# Substitutions in a nanobody directed at a Knr4/Smi1-like protein

A phenylalanine in the N-terminal loop distinguished the chosen site on the Knr4/Smi1-like domain-containing protein of *Chromatium okenii*. Its ring met both the framework and CDR3 of the starting binder, a 118-residue nanobody. All structures and binding effects described here were predicted, and none was measured.

Target sequence: MGQRSFKVKASSFIQLQLSVNLPEDYKEFLDTTGYLCFDNISQEIYGYEQGFDIEKLPCVIAATKNNKEDYSLDPTEIVISHANYEDHIIILNTQTSYIFEISLDGYKKKLANSFSDWLSVMLARNEANN

Starting nanobody: QVQLVESGGGLVQAGGSLRLSCAASGSIISNYVMGWYRQAPGKERELVAAINRPGTITYYADSVKGRFTISRDNAKNTVYLQMNSLKPEDTAVYYCAAVGYNGAIAYWGQGTQVTVSS

Predicted structure:
């Protein structure tokens, strides 16, 4: 067998690996950007790019798999960031598109109605801290 | 050693149907995302369909959506591709593949020829 790479879009790969149906805006993020790092607010948005180790951050597969049991995540929830505050993580509910901040002690706060709304807030915060 | 063996290929008239099977030995396919690829003469190998580990999420190339159905039977260590409404453009060698943990193909089958006559 010659050298071959799996040539499927990042969004399709993540859906297959995590067994979720992703919202269209997060699929677009995966397929156009892959992942983001915000230096000014020290925050990452987890995703996937060619060459990522899917068992390690910042791969969204690793983030979701490593936190599923401790945070009691539903099968339709994925981890897209860390809030950079104690054990707080940021999840995307793939059925509703809602973005939540959650913690191990049961704290849960809705941050946005969609990934693109949340991303817009993060972009604005990063620019304001330039 | 893991082996994937495709079967069910052959010659069929346009509009007809074929069902491909991929039987695995030496490993349990329930641990893998599985895919069907095809390669026509002079063309690159392309992903046709893929299915997640439990069989609840599927992917199809646009050229086959609505005509092809991927499925799996993990108890029989087998993946299937039901191909309906076949067209001459579907003529290719079809390969079964297991997707590794890093997104690369861990195992390829040997291929089975599908020929669709007009």
């Amino acid at each position: 067998m010659g050298q071959r790479s799996f040539k499927v879009k990042a969004s399709s790969f993540i859906q297959l690996q995590l067994s979720v149906n992703l919202p269209e805006d997060y699929k677009e993020f995966l397929d156009t950007t892959g992942y983001l790092c915000f230096d000014n607010i020290s925050q990452e948005i987890y995703g996937y790019e060619q060459g990522f180790d899917i068992e390690k951050l910042p791969c969204v597969i690793a983030a979701t798999k490593n936190n599923k049991e401790d945070y009691s995540l539903d099968p339709t929830e994925i981890v897209i960031s860390h809030a950079n505050y104690e054990d707080h993580i940021i999840i995307l509910n793939t059925q509703t598109s809602y973005i939540f901040e959650i913690s191990l002690d049961g704290y849960k706060k809705k941050l946005a109605n969609s990934f693109s709304d949340w991303l817009s807030v993060m972009l604005a915060r990063n620019e304001a801290n330039n | 050693q893991v082996q994937l063996v495709e079967s069910g290929g052959g010659l069929v008239q346009a509009g007809g149907s074929l069902r491909l099977s991929c039987a695995a030995s030496g490993s349990i396919i329930s641990n893998y995302v599985m895919g069907w690829y095809r390669q026509a003469p002079g063309k690159e190998r392309e992903l046709v369909a893929a299915i997640n580990r439990p069989g609840t999420i599927t992917y199809y190339a646009d050229s086959v959506k609505g005509r092809f159905t991927i499925s799996r039977d993990n108890a029989k260590n087998t993946v299937y591709l039901q191909m309906n409404s076949l067209k001459p453009e579907d003529t290719a060698v079809y390969y079964c593949a297991a997707v590794g943990y890093n997104g690369a193909i861990a195992y390829w089958g040997q291929g089975t020829q599908v020929t669709v006559s007009s």

Residues were numbered sequentially along each chain, without an antibody scheme. Binder Tyr37, Leu47 and Val99 surrounded that phenylalanine, target Phe6, while CDR2 lay along the helix bearing target Leu16 and the loop beyond it. Each step applied one or two substitutions to the template, the best design up to that point.

## The CDR3 flank and the CDR2 face

The first step combined p.Tyr101Ala and p.Ile105Phe in CDR3, where Tyr101 had rested on target Ile54 and Ile105 had grazed target Phe6. Scoring the pair suggested essentially unchanged binding, and the template was kept. Ala101 barely reached target Ile54, and Phe105 only brushed target Gln3. Either the original contacts mattered little or the substitutions offset each other.

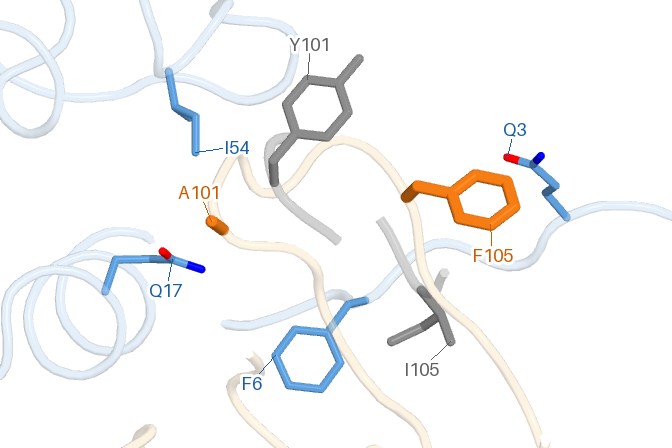
Binder p.Tyr101Ala and p.Ile105Phe, with old side chains in gray, new ones in orange, and target Gln3, Phe6, Gln17 and Ile54 in blue. Each close-up shows one of several predicted models, with close polar atoms joined by dashes; the description keeps to bonds found in a majority of the models.

In CDR2, p.Ile57Phe replaced a side chain nestled among target Gln15, Ser19, Val20 and Asn21. Once this variant was considered, binding was expected to fall far below that of the template, and it was discarded. No reliable pose emerged, possibly because a rigid ring could not fit where the target helix gave way to a loop.

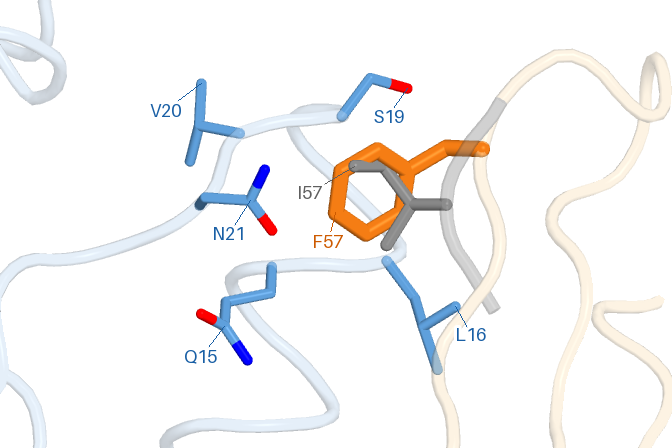
Binder p.Ile57Phe beside target Gln15, Leu16, Ser19, Val20 and Asn21.

The substitution p.Asn52Ser shortened a CDR2 residue that had touched target Leu16 and hydrogen-bonded to Ser19. With serine, predicted binding improved, and the variant became the template. Ser52 kept the Leu16 contact without the hydrogen bond, while binder Pro54 came to rest on target Ser19. The smaller residue probably let CDR2 settle closer.

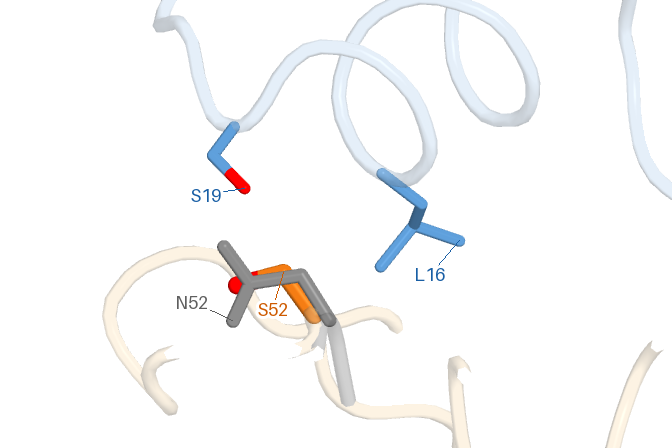
Binder p.Asn52Ser with target Leu16 and Ser19.

## The surface over target Phe6 and Leu16

The next step paired p.Tyr59Ile in CDR2 with p.Val99Ile in CDR3, at positions that had contacted target Val8 and Phe6, respectively. Scoring suggested about the same binding, so neither was retained. Ile59 reached target Val8, Ser12 and Leu16, and Ile99 stayed on Phe6. Binder Arg53 gained a hydrogen bond to target Gln17, as did binder Trp108 to the backbone of target Gln3. Why these added contacts brought no benefit was unclear.

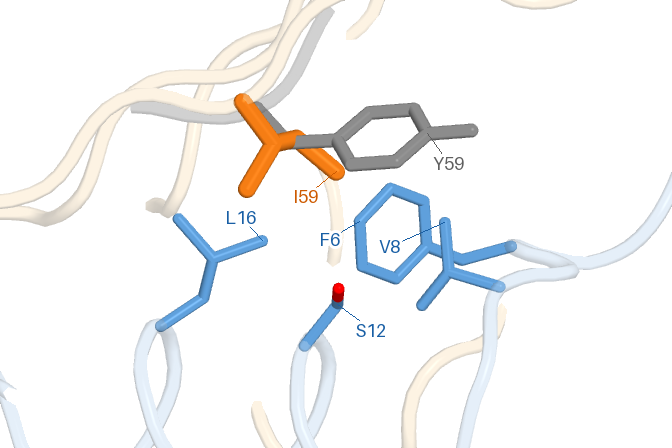
Binder p.Tyr59Ile with target Phe6, Val8, Ser12 and Leu16.

In CDR1, p.Val33Tyr enlarged a residue in light contact with target Phe6, Leu16 and Gln17. Binding of this variant was expected to decrease sharply, and the template stood. The complex could not be modelled with confidence. Although its contacts were light, valine apparently occupied a space too tight for tyrosine.

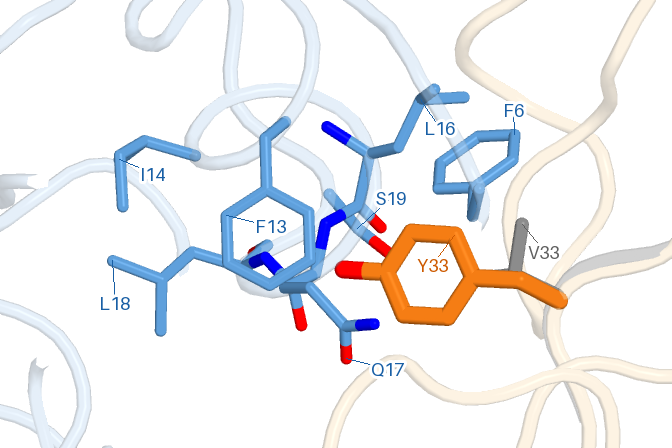
Binder p.Val33Tyr laid onto the template's pose, near target Phe6, Phe13, Leu16 and Gln17.

The CDR3 substitution p.Gly103Phe added a side chain where glycine had formed a main-chain hydrogen bond with target Phe6. With phenylalanine, predicted binding weakened, and the change was dropped. The ring lay against target Phe6 and Phe13, but the hydrogen bond was gone, suggesting that aromatic packing did not repay the lost backbone pairing.

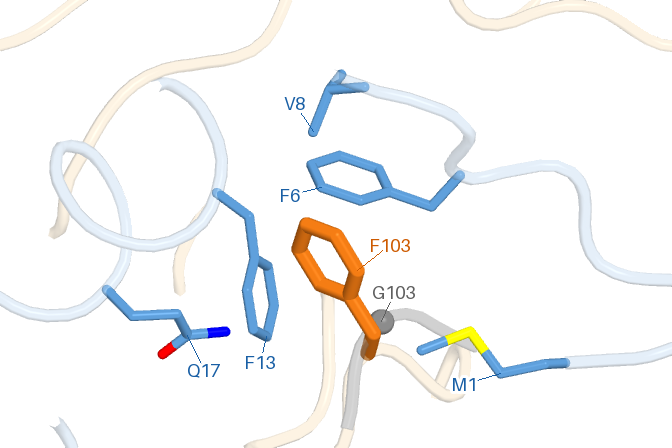
Binder p.Gly103Phe among target Met1, Phe6, Val8, Phe13 and Gln17.

The same substitution, p.Gly103Phe, was then joined by p.Pro54Ile, altering both the glycine paired with target Phe6 and the CDR2 proline on target Ser19. Scoring suggested much poorer binding, and both were rejected. No dependable pose was found. Losing the rigidity of proline may have loosened CDR2 and compounded the cost of Phe103.

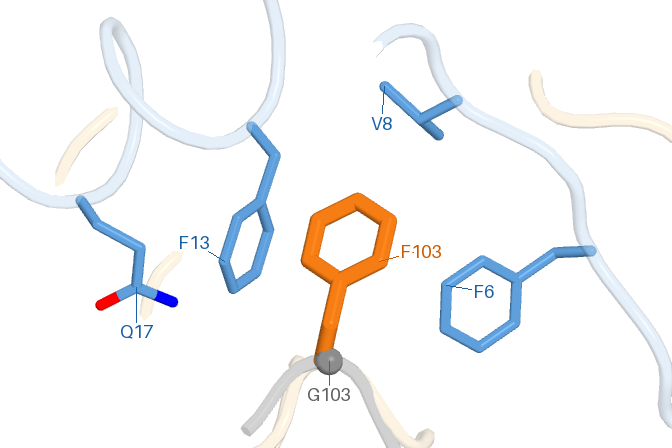
Binder p.Gly103Phe with target Phe6, Val8, Phe13 and Gln17.

## CDR2 at the end of the target helix

Two CDR2 substitutions, p.Ser52Trp and p.Ile57Leu, came together. Ser52 had lain on target Leu16, and Ile57 had spanned target Gln15, Leu16 and Ser19 to Asn21. Once the pair was considered, binding was expected to drop steeply, leaving the template in place. The nanobody had no trustworthy placement. Crowding by tryptophan seemed likely, although the different branching of leucine could also have contributed.

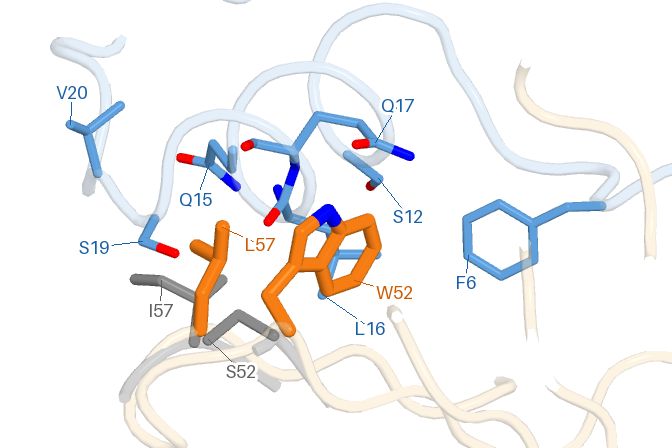
Binder p.Ser52Trp and p.Ile57Leu laid onto the template's pose, near target Gln15, Leu16, Gln17 and Ser19.

The substitutions p.Ile51Pro and p.Ser52Arg changed two neighbours of target Leu16, of which Ile51 had made only a glancing contact. With both, modelled binding weakened greatly, and neither was kept. The pose was uncertain. Proline could have distorted the strand entering CDR2, and arginine could have been too long for a position that had suited serine.

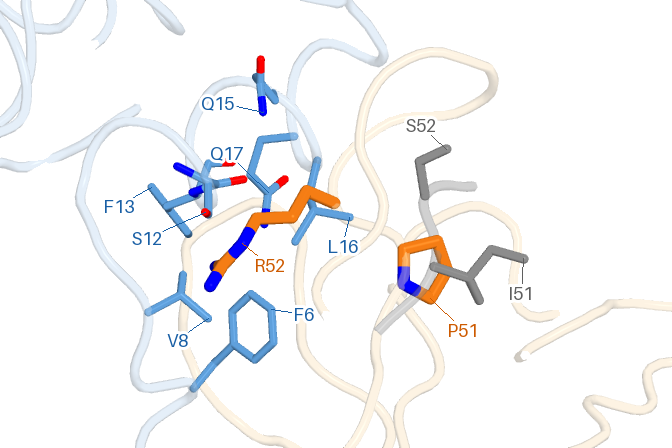
Binder p.Ile51Pro and p.Ser52Arg laid onto the template's pose, near target Phe6, Ser12, Leu16 and Gln17.

Next, p.Ile57Gly removed the side chain covering the end of the target helix, while p.Tyr101Arg replaced a ring lying on target Ile54 and Glu55. Scoring suggested far poorer binding, and the template was unchanged. No new contacts could be assigned reliably. Loss of the isoleucine's broad nonpolar packing was a plausible cause, but its effect could not be separated from that of the arginine.

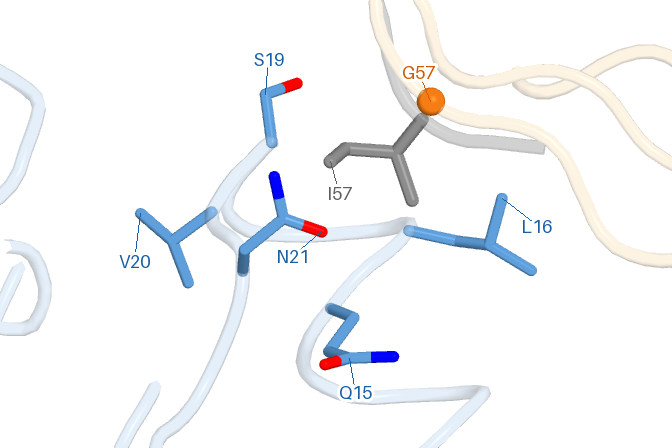
Binder p.Ile57Gly laid onto the template's pose, with target Gln15, Leu16, Ser19, Val20 and Asn21.

## The tips of CDR3 and CDR2

In CDR3, p.Asn102Phe replaced a polar residue that had skimmed target Phe13 and Ile54. Binding of this variant was expected to decrease markedly, so it was set aside. It yielded no convincing pose. Despite the hydrophobic neighbours, there may have been too little room for a ring.

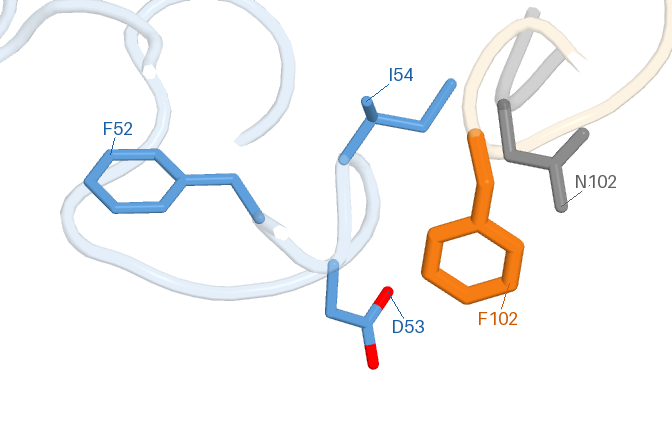
Binder p.Asn102Phe with target Phe52, Asp53 and Ile54.

In CDR2, p.Thr56Gly removed a marginal contact with target Ser19. With glycine, predicted binding held steady, and the template was retained. Gly56 made no lasting contact, binder Ser52 gained a hydrogen bond to target Ser19, and binder Arg53 no longer sat near the like charge of target Lys65. The threonine appeared to contribute little.

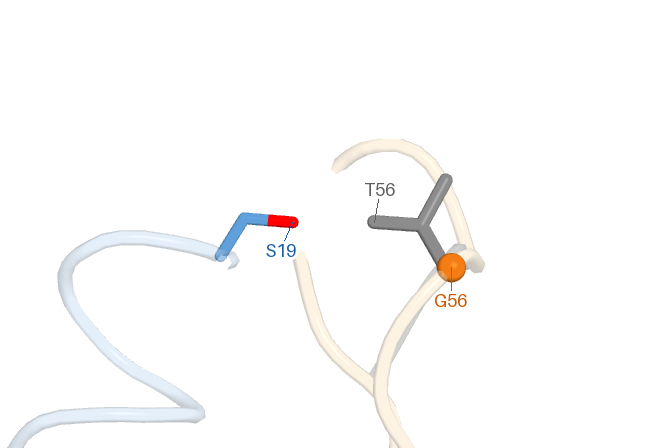
Binder p.Thr56Gly beside target Ser19.

The following step combined p.Asn102Ser and p.Gly103Glu, at the residues that had skimmed target Phe13 and Ile54 and paired with the Phe6 backbone, respectively. Scoring suggested better binding, and both entered the template. Ser102 lightly touched target Phe13, Gln17 and Ile54. Glu103 preserved the backbone bond, lay against target Phe13 and Tyr48, and hydrogen-bonded to Tyr48. Unlike phenylalanine, the flexible glutamate thus reached a polar partner without sacrificing the pairing. This might explain the gain, although neither substitution was tested alone.

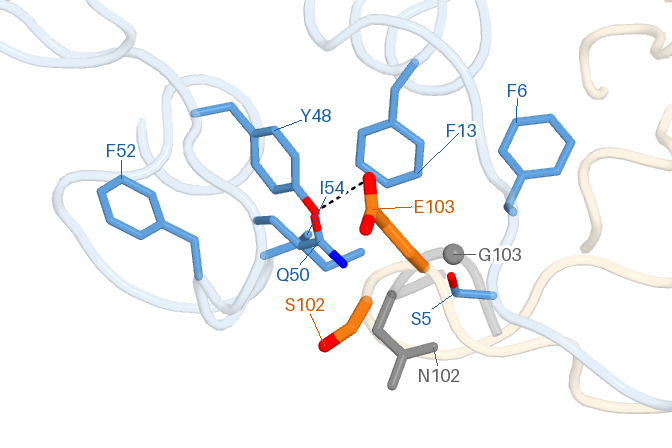
Binder p.Asn102Ser and p.Gly103Glu with target Phe6, Phe13, Tyr48 and Ile54.

## The CDR2 strands and the sides of CDR3

The pair p.Ala50Val and p.Arg53Lys altered an alanine seated against target Phe6 and Leu16 and an arginine hydrogen-bonded to both the side chain and backbone of target Gln17. Once this variant was considered, binding was expected to fall far below the template's, and it was not adopted. No pose was well supported. Valine may have crowded the hydrophobic centre, or lysine may have failed to reproduce the bonds of the guanidinium group.

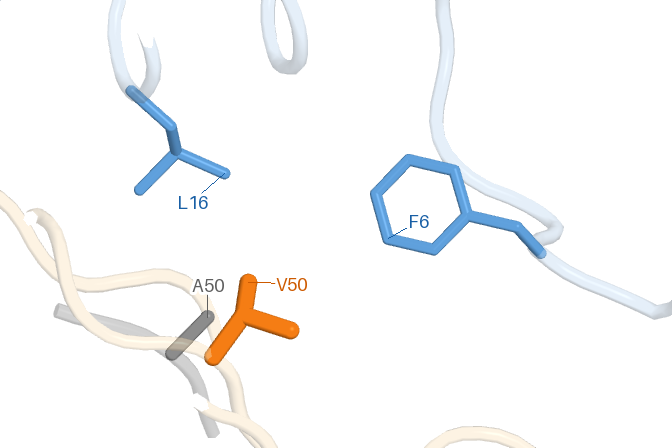
Binder p.Ala50Val with target Phe6 and Leu16.

The substitutions p.Ile51Glu and p.Tyr101Phe affected an isoleucine at the fringe of target Leu16 and a tyrosine then resting on target Glu55. With them, computed binding weakened severely, and the template stood. The binding mode was unresolved, and the former contacts offered little explanation. Position 51 usually faces the nanobody core, where a charge could have disturbed CDR2, though loss of the tyrosine hydroxyl might also have mattered.

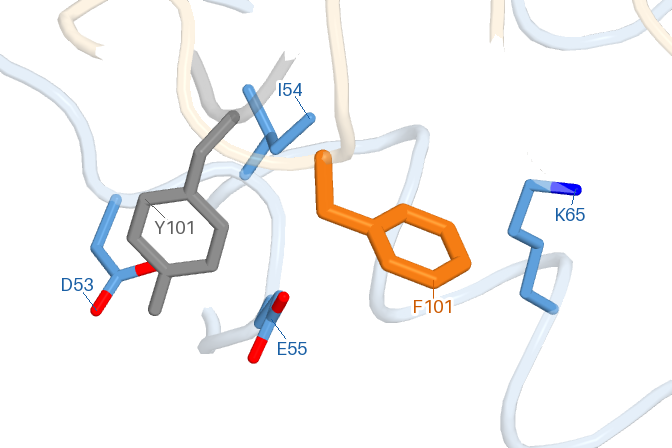
Binder p.Tyr101Phe with target Asp53, Ile54, Glu55 and Lys65.

In CDR2, p.Tyr59Trp enlarged the ring on target Val8, while in CDR3 p.Ala104Gln replaced a residue with no persistent target contact. Scoring suggested better binding, and both were carried forward. Trp59 remained on Val8, and Gln104 brushed target Arg4 and Ser5. Binder Tyr101 now met target Ile61 and Lys65, and the backbone of binder Ser102 hydrogen-bonded to target Gln17. A broader ring or a reseated CDR3 could have been responsible, and neither substitution could be credited alone.

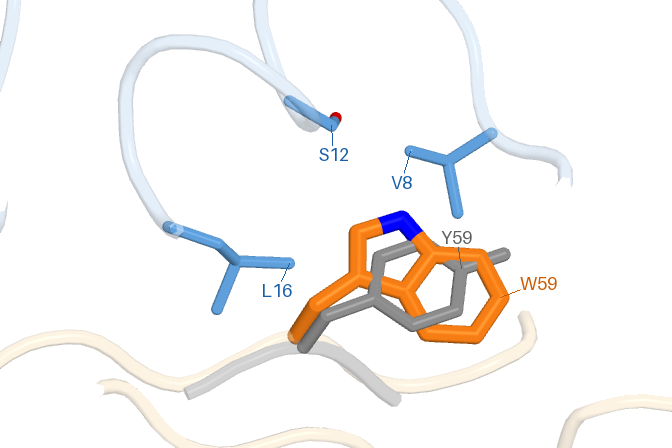
Binder p.Tyr59Trp with target Val8, Ser12 and Leu16.

## The interface as a whole

The best design carried p.Asn52Ser, p.Tyr59Trp, p.Asn102Ser, p.Gly103Glu and p.Ala104Gln. It was predicted to bind far better than the starting nanobody, through a confidently modelled interface.

Final nanobody: QVQLVESGGGLVQAGGSLRLSCAASGSIISNYVMGWYRQAPGKERELVAAISRPGTITWYADSVKGRFTISRDNAKNTVYLQMNSLKPEDTAVYYCAAVGYSEQIAYWGQGTQVTVSS

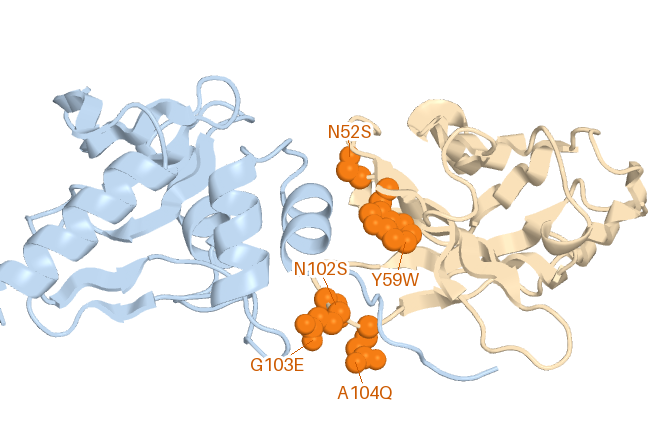
The final complex, with the target in pale blue, the binder in pale orange and the side chains that differ from the start as orange spheres.

The predictions favored a compact aliphatic surface over target Phe6, supplied by binder Val33, Leu47, Ala50, Val99 and Ile105, with Val33 and Ala50 also covering target Leu16. In CDR2 they favored a small serine at 52, proline at 54 and isoleucine at 57 along the end of the target helix. Position 59, over target Val8, accepted several largely hydrophobic side chains.

Hydrogen bonds surrounded this centre in the preferred model. Target Gln17 was held by binder Arg53 and the backbones of Gly100 and Ser102. The main chains of binder Glu103 and Ile105 paired with target Phe6 and Arg4, and the glutamate side chain reached target Tyr48.

The clearest changes to avoid were aromatic rings at binder positions 33, 57, 102 and 103, each of which lowered predicted binding on its own. Paired substitutions argued, less conclusively, against bulk at 50 or 52 and against replacing Ile51, Arg53 or Pro54. Overall, the predictions favored close fit and preserved backbone pairing over simply adding contacts.